# Fitting a nanobody to a GIY-YIG nuclease family protein

The surface covered by this nanobody spans strands, neighbouring helices and loops of a GIY-YIG nuclease family protein from Bacteroidota, and it mixes hydrophobic side chains with lysines, asparagines and accessible backbone. All structures and outcomes described here come from computation, with no experimental measurement.

Target sequence, which may be one domain of the protein: MPELFYIYVLESLSSNKRYVGMTIDINRRLKEHNAGKSKFTNAFKPWKIIYSETANSRKSARGREKYLKSAAGRRFLKNIFSLND

Starting nanobody: QVQLVESGGGLVQAGDSLTLSCAASGRTLSLYMFGWFRQHPGKEREFVASISSDGDITYYADSVKGRFTISRDDVKNMVYLQMNSLKPEDTAVYYCAAHPLTVSRRSGLLYDYWGQGTQVTVSS

Structure prediction before any mutation:
Amino acid sequence: MPELFYIYVLESLSSNKRYVGMTIDINRRLKEHNAGKSKFTNAFKPWKIIYSETANSRKSARGREKYLKSAAGRRFLKNIFSLND
Amino acid sequence: QVQLVESGGGLVQAGDSLTLSCAASGRTLSLYMFGWFRQHPGKEREFVASISSDGDITYYADSVKGRFTISRDDVKNMVYLQMNSLKPEDTAVYYCAAHPLTVSRRSGLLYDYWGQGTQVTVSS
Repeated sequence: MPELFYIYVLESLSSNKRYVGMTIDINRRLKEHNAGKSKFTNAFKPWKIIYSETANSRKSARGREKYLKSAAGRRFLKNIFSLND
Repeated sequence: QVQLVESGGGLVQAGDSLTLSCAASGRTLSLYMFGWFRQHPGKEREFVASISSDGDITYYADSVKGRFTISRDDVKNMVYLQMNSLKPEDTAVYYCAAHPLTVSRRSGLLYDYWGQGTQVTVSS
């Protein structure tokens, strides 16, 4: 299997904060966020995954990560959530 | 698919204790983080507590720390919320929830699973 990159969006269970990241091992990465091993996400643990997608290259994954962090990415997520409401 | 059924709610006095239970069924329950949320009258659902899939790590809302304890029994597929020193402000419908810890290769949203809720009423 070619190496897959996961681009993911977390939402804090205790607040409305969201976080966008990328990884090749999503299960381990989520555990790290929830254990407080990431500076940016420690303050709002615990986290759940609300969205994910995959890419076949690091470059493509970085592009998607940047998009999902942008205002356009936030509108995209809002739109697909409302379609599944 | 995961199904969750809460039980153990009721009417109690301030200062009392109560244990909520959540019976979970479905495939690969070890791939979920379970939690409790509550909904006060006229308000949005709020986080109460959660427990990691292996049971090593627990999380609590500040309003319940020291009073509530979440636990799980993976043999019986049960999740519990022990509530001590109950206050009138704990009055709410309590929901068990399951949050996926893994993703598929397919892009998309991940959805939580919820029980139907159990009412807890704490009188002064």

Residues are numbered sequentially along each chain, without an antibody numbering scheme. In the starting model, the nanobody's CDR3 runs along the target segment from K48 to T54, while its framework residues F37 and F47 meet target L13. Each candidate is made from the best design so far, called the reference, and is compared with it.

## 1. Y59K and V103Y

With Y59K in CDR2 and V103Y in CDR3, predicted affinity falls sharply. In the reference, binder Y59 hydrogen-bonds to the backbone of target N34 and lies against K45 and P46, while binder V103 nestles among target Y6, I26, I49 and S52.

The candidate has no reliable docked position. Lysine would bring a positive charge close to target K45, and tyrosine may be too bulky for the valine's site, but either mutation could be responsible.

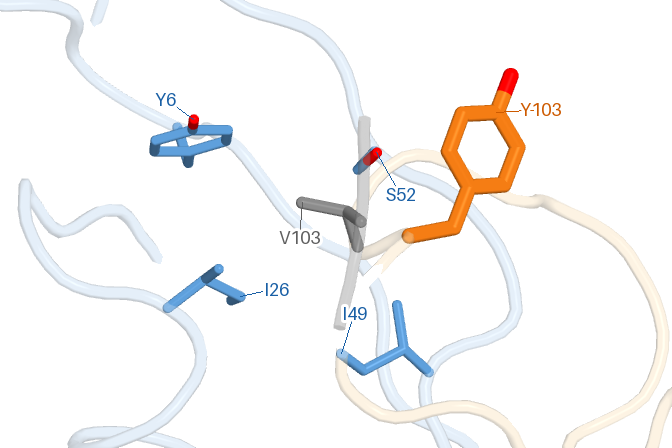
V103Y laid onto the reference pose near target Y6, I26, I49 and S52, with the old side chain gray, the new one orange and target residues blue. In every panel, a dashed line is a polar contact in that particular model; the text counts only contacts that most of the models share.

## 2. M33I and L101A

Combining M33I in CDR1 with L101A in CDR3 gives a much poorer predicted binder. Binder M33 only grazes target L13, N34, P46 and W47 in the reference, and binder L101 rests against target L30.

Alanine would shorten that hydrophobic contact, while isoleucine puts a branch next to the CDR1 backbone. The candidate cannot be placed with confidence, however, and these modest contacts do not readily explain so large a loss.

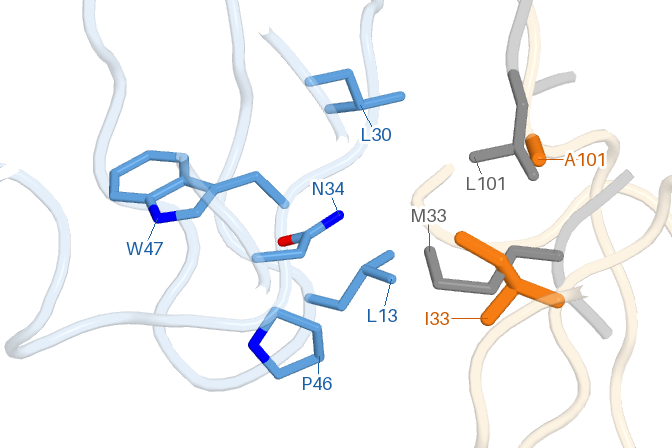
M33I and L101A with target L13, L30, N34, P46 and W47.

## 3. V103K and G108K

The CDR3 mutations V103K and G108K make the modelled interaction far weaker. Binder V103 occupies a largely hydrophobic site beside target I26 and I49, and binder G108 forms a backbone-to-backbone hydrogen bond with target S52.

No dependable complex emerges. Burying a lysine charge is generally costly, and replacing glycine restricts the shapes a loop can adopt, so both mutations are plausible causes.

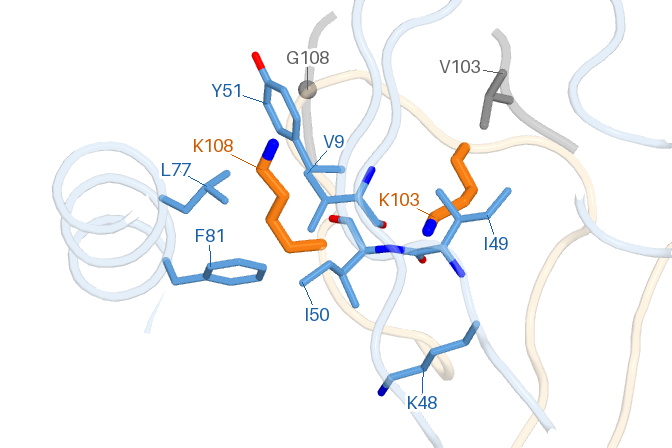
V103K and G108K laid onto the reference pose, with target V9, K48, I49, I50, Y51, L77 and F81.

## 4. Y111L

Predicted affinity rises with the single CDR3 mutation Y111L. The binder's tyrosine lies against target N84 and hydrogen-bonds to it, whereas leucine only brushes that residue. Binder L101 also loses its contact with target L30.

The contacts do not explain the gain. The smaller side chain may let the loop settle more comfortably, and the hydrogen bond appears dispensable. Y111L is carried forward in the new reference.

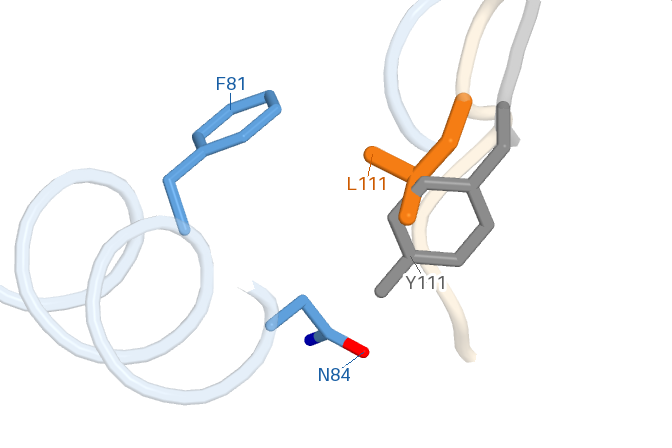
Y111L beside target F81 and N84.

## 5. G108L

When G108L is introduced in CDR3, predicted affinity decreases steeply. The leucine keeps the backbone hydrogen bond to target S52 and adds contacts with Y51 and E53. Its neighbours adjust: binder S107 gains a backbone hydrogen bond to target S52 but leaves E53, and binder L109 leaves target Y51.

The new contacts thus come partly at the expense of existing ones. A reasonable inference is that this stretch of the loop fits best with the backbone freedom of glycine.

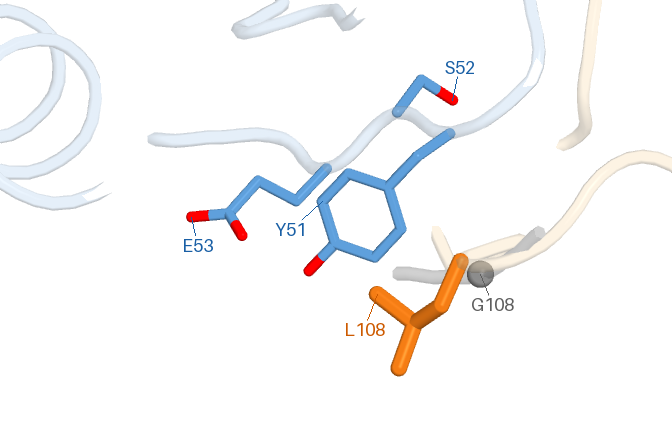
G108L with target Y51, S52 and E53.

## 6. L101G and L109E

The candidate carrying L101G and L109E, both in CDR3, is a far poorer predicted binder. In the current reference, binder L101 has only glancing contact with target N27 and L30, but binder L109 sits against target Y51, I80, F81 and N84.

The model finds no convincing binding mode. Glutamate would put a charge on a mostly hydrophobic patch, a likely penalty, although glycine at 101 could also loosen the loop.

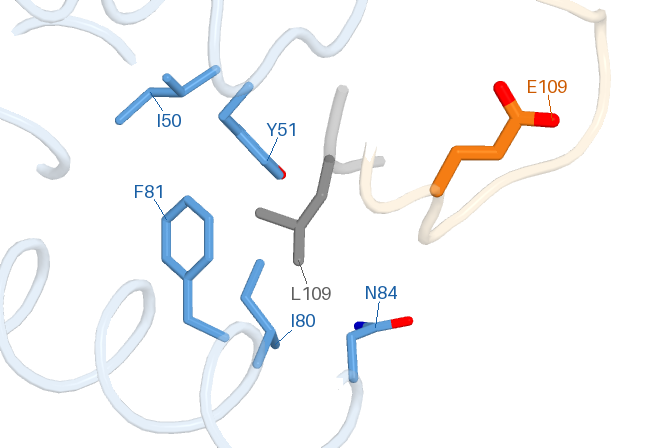
L109E laid onto the reference pose near target I50, Y51, I80, F81 and N84.

## 7. D112W

D112W, late in CDR3, causes a large fall in predicted affinity. Binder D112 lies against target K48 and forms a salt bridge with it. With tryptophan in its place, the docking becomes uncertain.

Because this mutation stands alone, the loss can be assigned to position 112. It probably reflects removal of the charge pair, the bulk of the indole ring, or both.

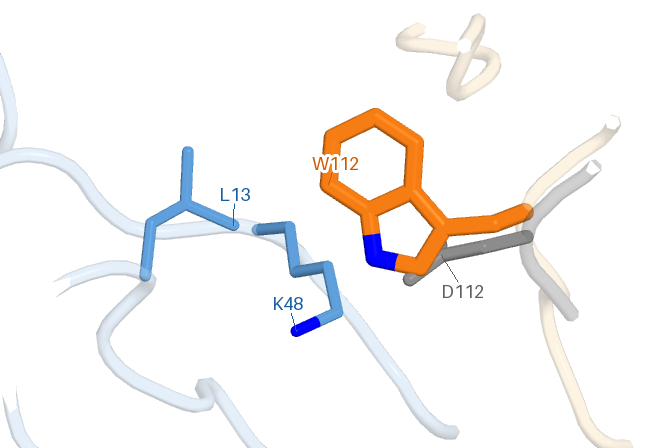
D112W with target L13 and K48.

## 8. L109A and L110H

The modelled interaction gets weaker with the adjacent CDR3 mutations L109A and L110H. Alanine at binder position 109 still reaches target F81 but gives up Y51, I80 and N84. Histidine at 110 preserves the leucine's contacts with target I49, I50 and Y51, including the backbone hydrogen bond to I50, and adds a hydrogen bond to S52. Binder L101 also regains target L30.

These additions do not rescue the pair. Reduced hydrophobic coverage at 109 is a plausible cause, though a polar ring at 110 may contribute.

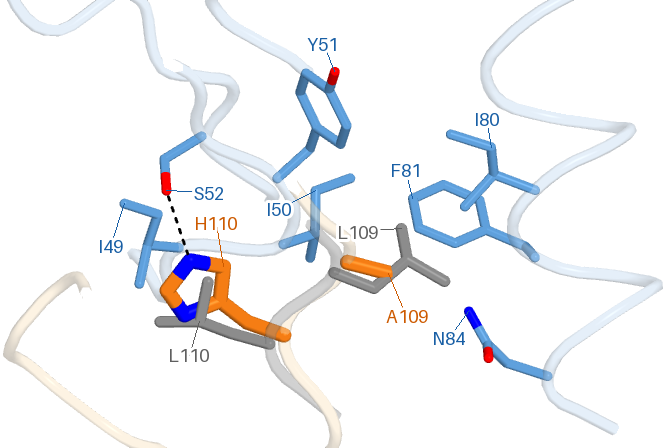
L109A and L110H with target I49, I50, Y51, S52, I80, F81 and N84.

## 9. L101G and R105F

Pairing L101G with R105F in CDR3 makes predicted affinity fall a long way. Binder L101 is only lightly engaged with the target in the reference, while binder R105 leans on target L4 and makes a backbone hydrogen bond with T54.

Phenylalanine could in principle preserve both interactions, yet the candidate has no trustworthy pose. The contacts offer no clear explanation, and the share due to L101G is unknown.

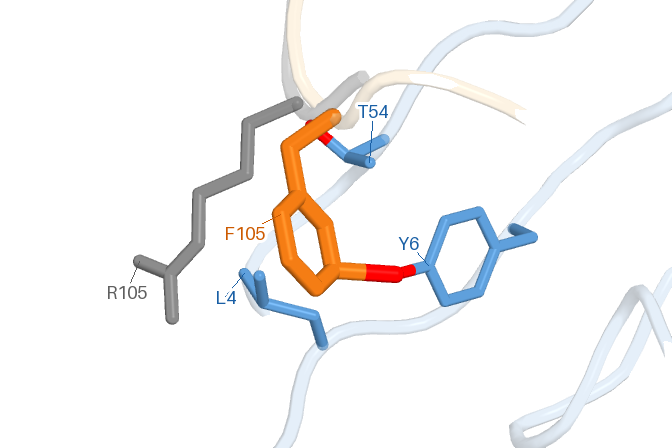
R105F with target L4, Y6 and T54.

## 10. R105F and L109E

R105F together with L109E yields a much weaker modelled interaction. These CDR3 mutations alter both the binder's contact with target L4 and T54 and its hydrophobic contact around target I80 and F81, and the complex again cannot be modelled reliably.

Candidates 6, 9 and 10 cover every pairing of L101G, R105F and L109E. No single one of these mutations accounts for all the losses, but none is tested alone.

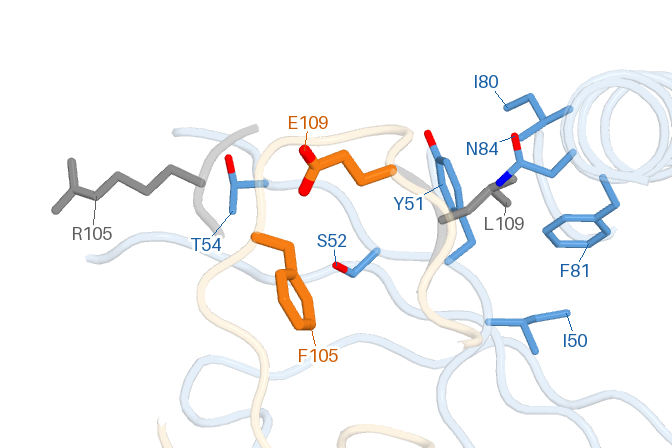
L109E and R105F with target I50, Y51, S52, T54, I80, F81 and N84.

## 11. S50F and L110I

With S50F in CDR2 and L110I in CDR3, predicted affinity increases greatly. Serine at binder position 50 hardly reaches target L13 and P46, whereas phenylalanine sits against both. Isoleucine at 110 retains target I49 and I50 and the backbone hydrogen bond to I50, but loses Y51.

Elsewhere, binder M33 gains target L30, binder I57 gains target N34, and binder T102 gains target I26. Binder V103 withdraws from target Y6 and I26, and binder L109 from target Y51.

The aromatic ring plausibly fills an underused hydrophobic space and shifts how the nanobody sits, although the two mutations cannot be credited separately. Both join Y111L in the new reference.

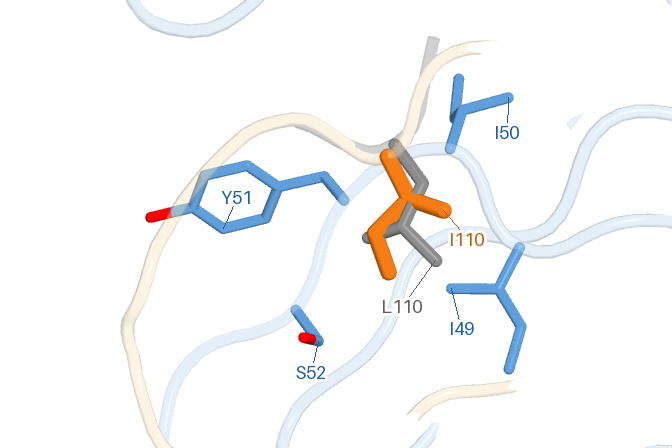
L110I with target I49, I50, Y51 and S52.

## 12. G108E and I110F

The CDR3 pair G108E and I110F produces a poorer predicted binder. Glutamate at 108 keeps the backbone hydrogen bond to target S52 and adds no contact. Phenylalanine at 110 keeps the isoleucine's interactions and extends to target Y51 and S52, while binder L111 picks up target F81.

Broader contact again brings no predicted benefit. The loss of glycine is a suspect, given candidate 5, but the larger ring at 110 could also disturb the fit.

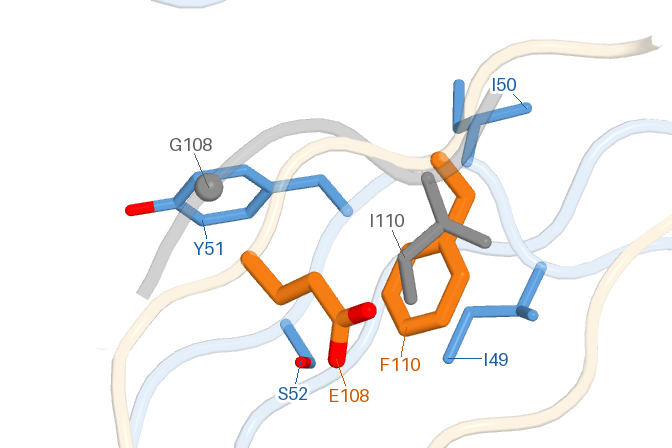
I110F and G108E with target I49, I50, Y51 and S52.

## 13. F50Y and I110V

Predicted affinity decreases markedly with F50Y in CDR2 and I110V in CDR3. Tyrosine maintains the contacts with target L13 and P46 and now touches and hydrogen-bonds to N34. Valine preserves the isoleucine's interactions and also meets target Y51.

Meanwhile, binder I57 loses target K31 and N34, binder T102 loses target I26, and binder V103 gains target Y6, I26 and I49. This partly reverses the rearrangement in candidate 11. The added hydroxyl may displace CDR2, or the shorter valine may reseat CDR3. Either way, chemically conservative mutations can carry a large predicted cost.

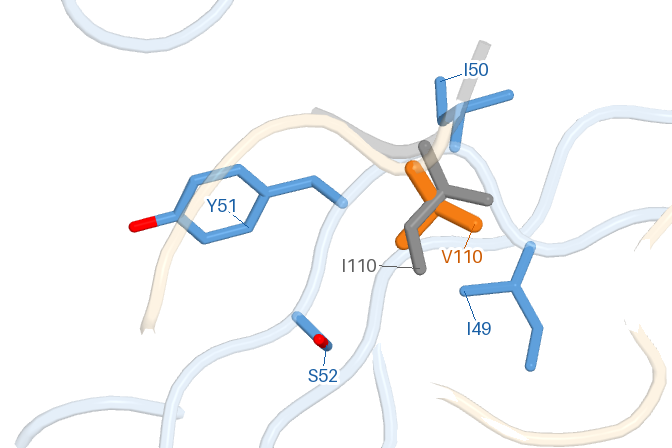
I110V with target I49, I50, Y51 and S52.

## 14. F50S and G108S

Reverting CDR2 with F50S while adding G108S in CDR3 makes the modelled interaction much weaker. Serine at 50 scarcely meets target L13 and P46, and serine at 108 simply retains the backbone hydrogen bond to target S52.

Binder M33 loses target L30, and target K31 loses both its salt bridge with binder D56 and its contact with binder I57. Binder V103 returns to target Y6 and I26, and binder I110 gains target Y51. The pattern suggests that F50 helps hold CDR2 against the target helix, although G108S may share in the loss.

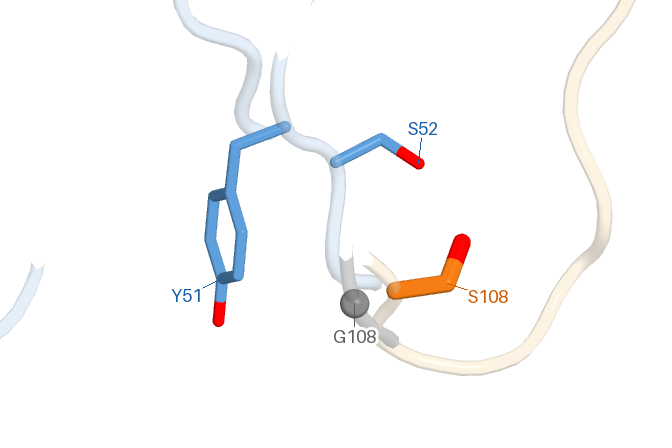
G108S with target Y51 and S52.

## 15. D54N

D54N in CDR2 lowers predicted affinity. Binder D54 forms a salt bridge with target K31, but asparagine makes only marginal contact there, and binder I57 also slips away from K31.

Asparagine is nearly the same size as aspartate but is uncharged. This single mutation is therefore good evidence that the negative charge matters in the model.

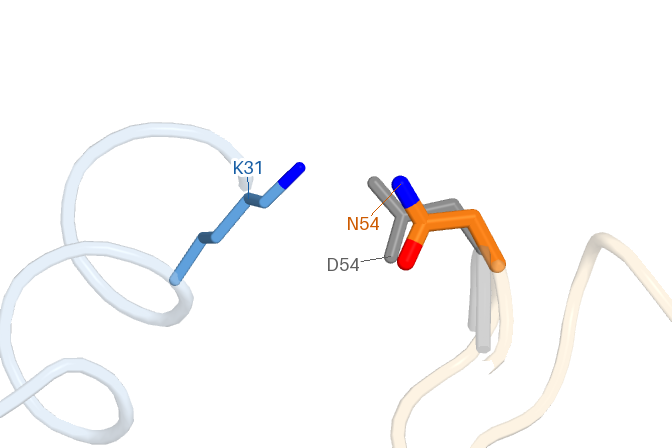
D54N beside target K31.

## 16. D56G and I57K

The neighbouring CDR2 mutations D56G and I57K give a substantially poorer predicted binder. Glycine removes the salt bridge from binder D56 to target K31 and makes no lasting contact. Binder I57 covers target K31, N34 and A35, whereas lysine only skims A35.

Binder D54 loses its salt bridge to target K31 as well, binder M33 leaves target K48, and binder H99 leaves target L13. Gains between binder V103 and target I26, and between binder I110 and target Y51, do not compensate. Removing an acid and adding a base beside target K31 probably disrupts the whole local arrangement.

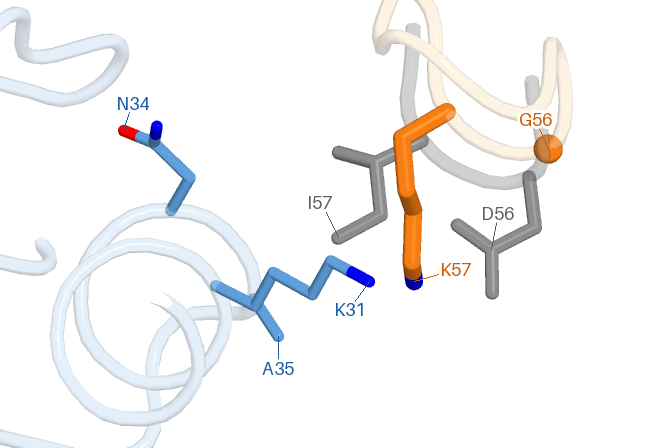
I57K and D56G with target K31, N34 and A35.

## 17. L109I

L109I in CDR3 leaves predicted affinity essentially unchanged. Isoleucine contacts target I80, F81 and N84 just as leucine does, suggesting that this patch accepts either branching pattern when size and hydrophobicity are preserved. The reference keeps L109.

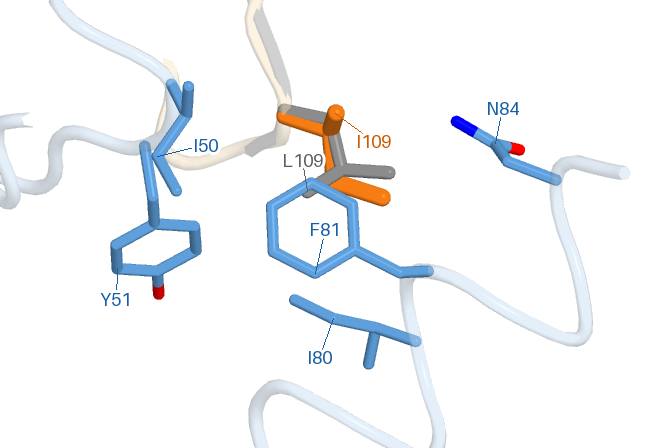
L109I with target I50, Y51, I80, F81 and N84.

## What this target wants from a binder

The best design is candidate 11, which carries S50F, L110I and Y111L. It has a confidently modelled interface and is a far better predicted binder than the starting nanobody.

Final sequence: QVQLVESGGGLVQAGDSLTLSCAASGRTLSLYMFGWFRQHPGKEREFVAFISSDGDITYYADSVKGRFTISRDDVKNMVYLQMNSLKPEDTAVYYCAAHPLTVSRRSGLILDYWGQGTQVTVSS

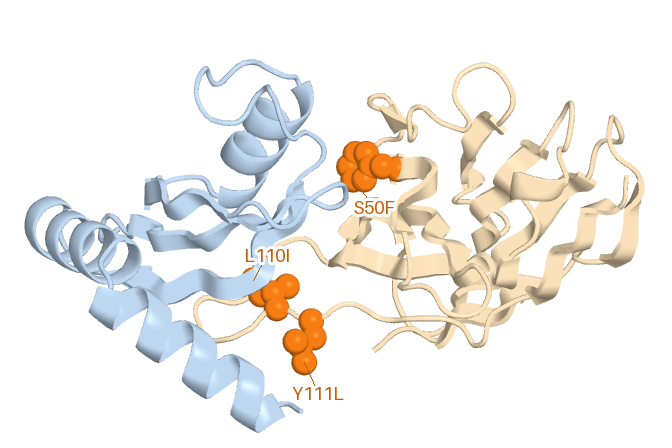
The whole final complex, with the target pale blue, the binder pale orange and side chains that differ from the start shown as orange spheres.

The predictions favor hydrophobic cover for target L13 and P46, supplied by binder F47 and F50, with F37 assisting at L13 and Y59 at P46. They also favor acidic partners for the target's lysines: binder D54 and D56 for K31, with the nonpolar I57 alongside, and binder D112 for K48.

Along the target strand, the preferred CDR3 makes backbone hydrogen bonds from binder R105, G108 and I110 to target T54, S52 and I50, respectively. Glycine is favored at 108, leucine or isoleucine at 109 against target I80 and F81, and leucine over tyrosine at 111. Isoleucine at 110 belongs to the best combination, although its separate contribution is unresolved.

The predictions argue against removing the acids or replacing G108. More tentatively, since the evidence comes from paired mutations, they discourage serine or tyrosine at 50, large side chains at 103, and small or charged ones at 109. An extra contact or hydrogen bond is not enough to raise predicted affinity, so each mutation is best judged by its effect on the whole interface.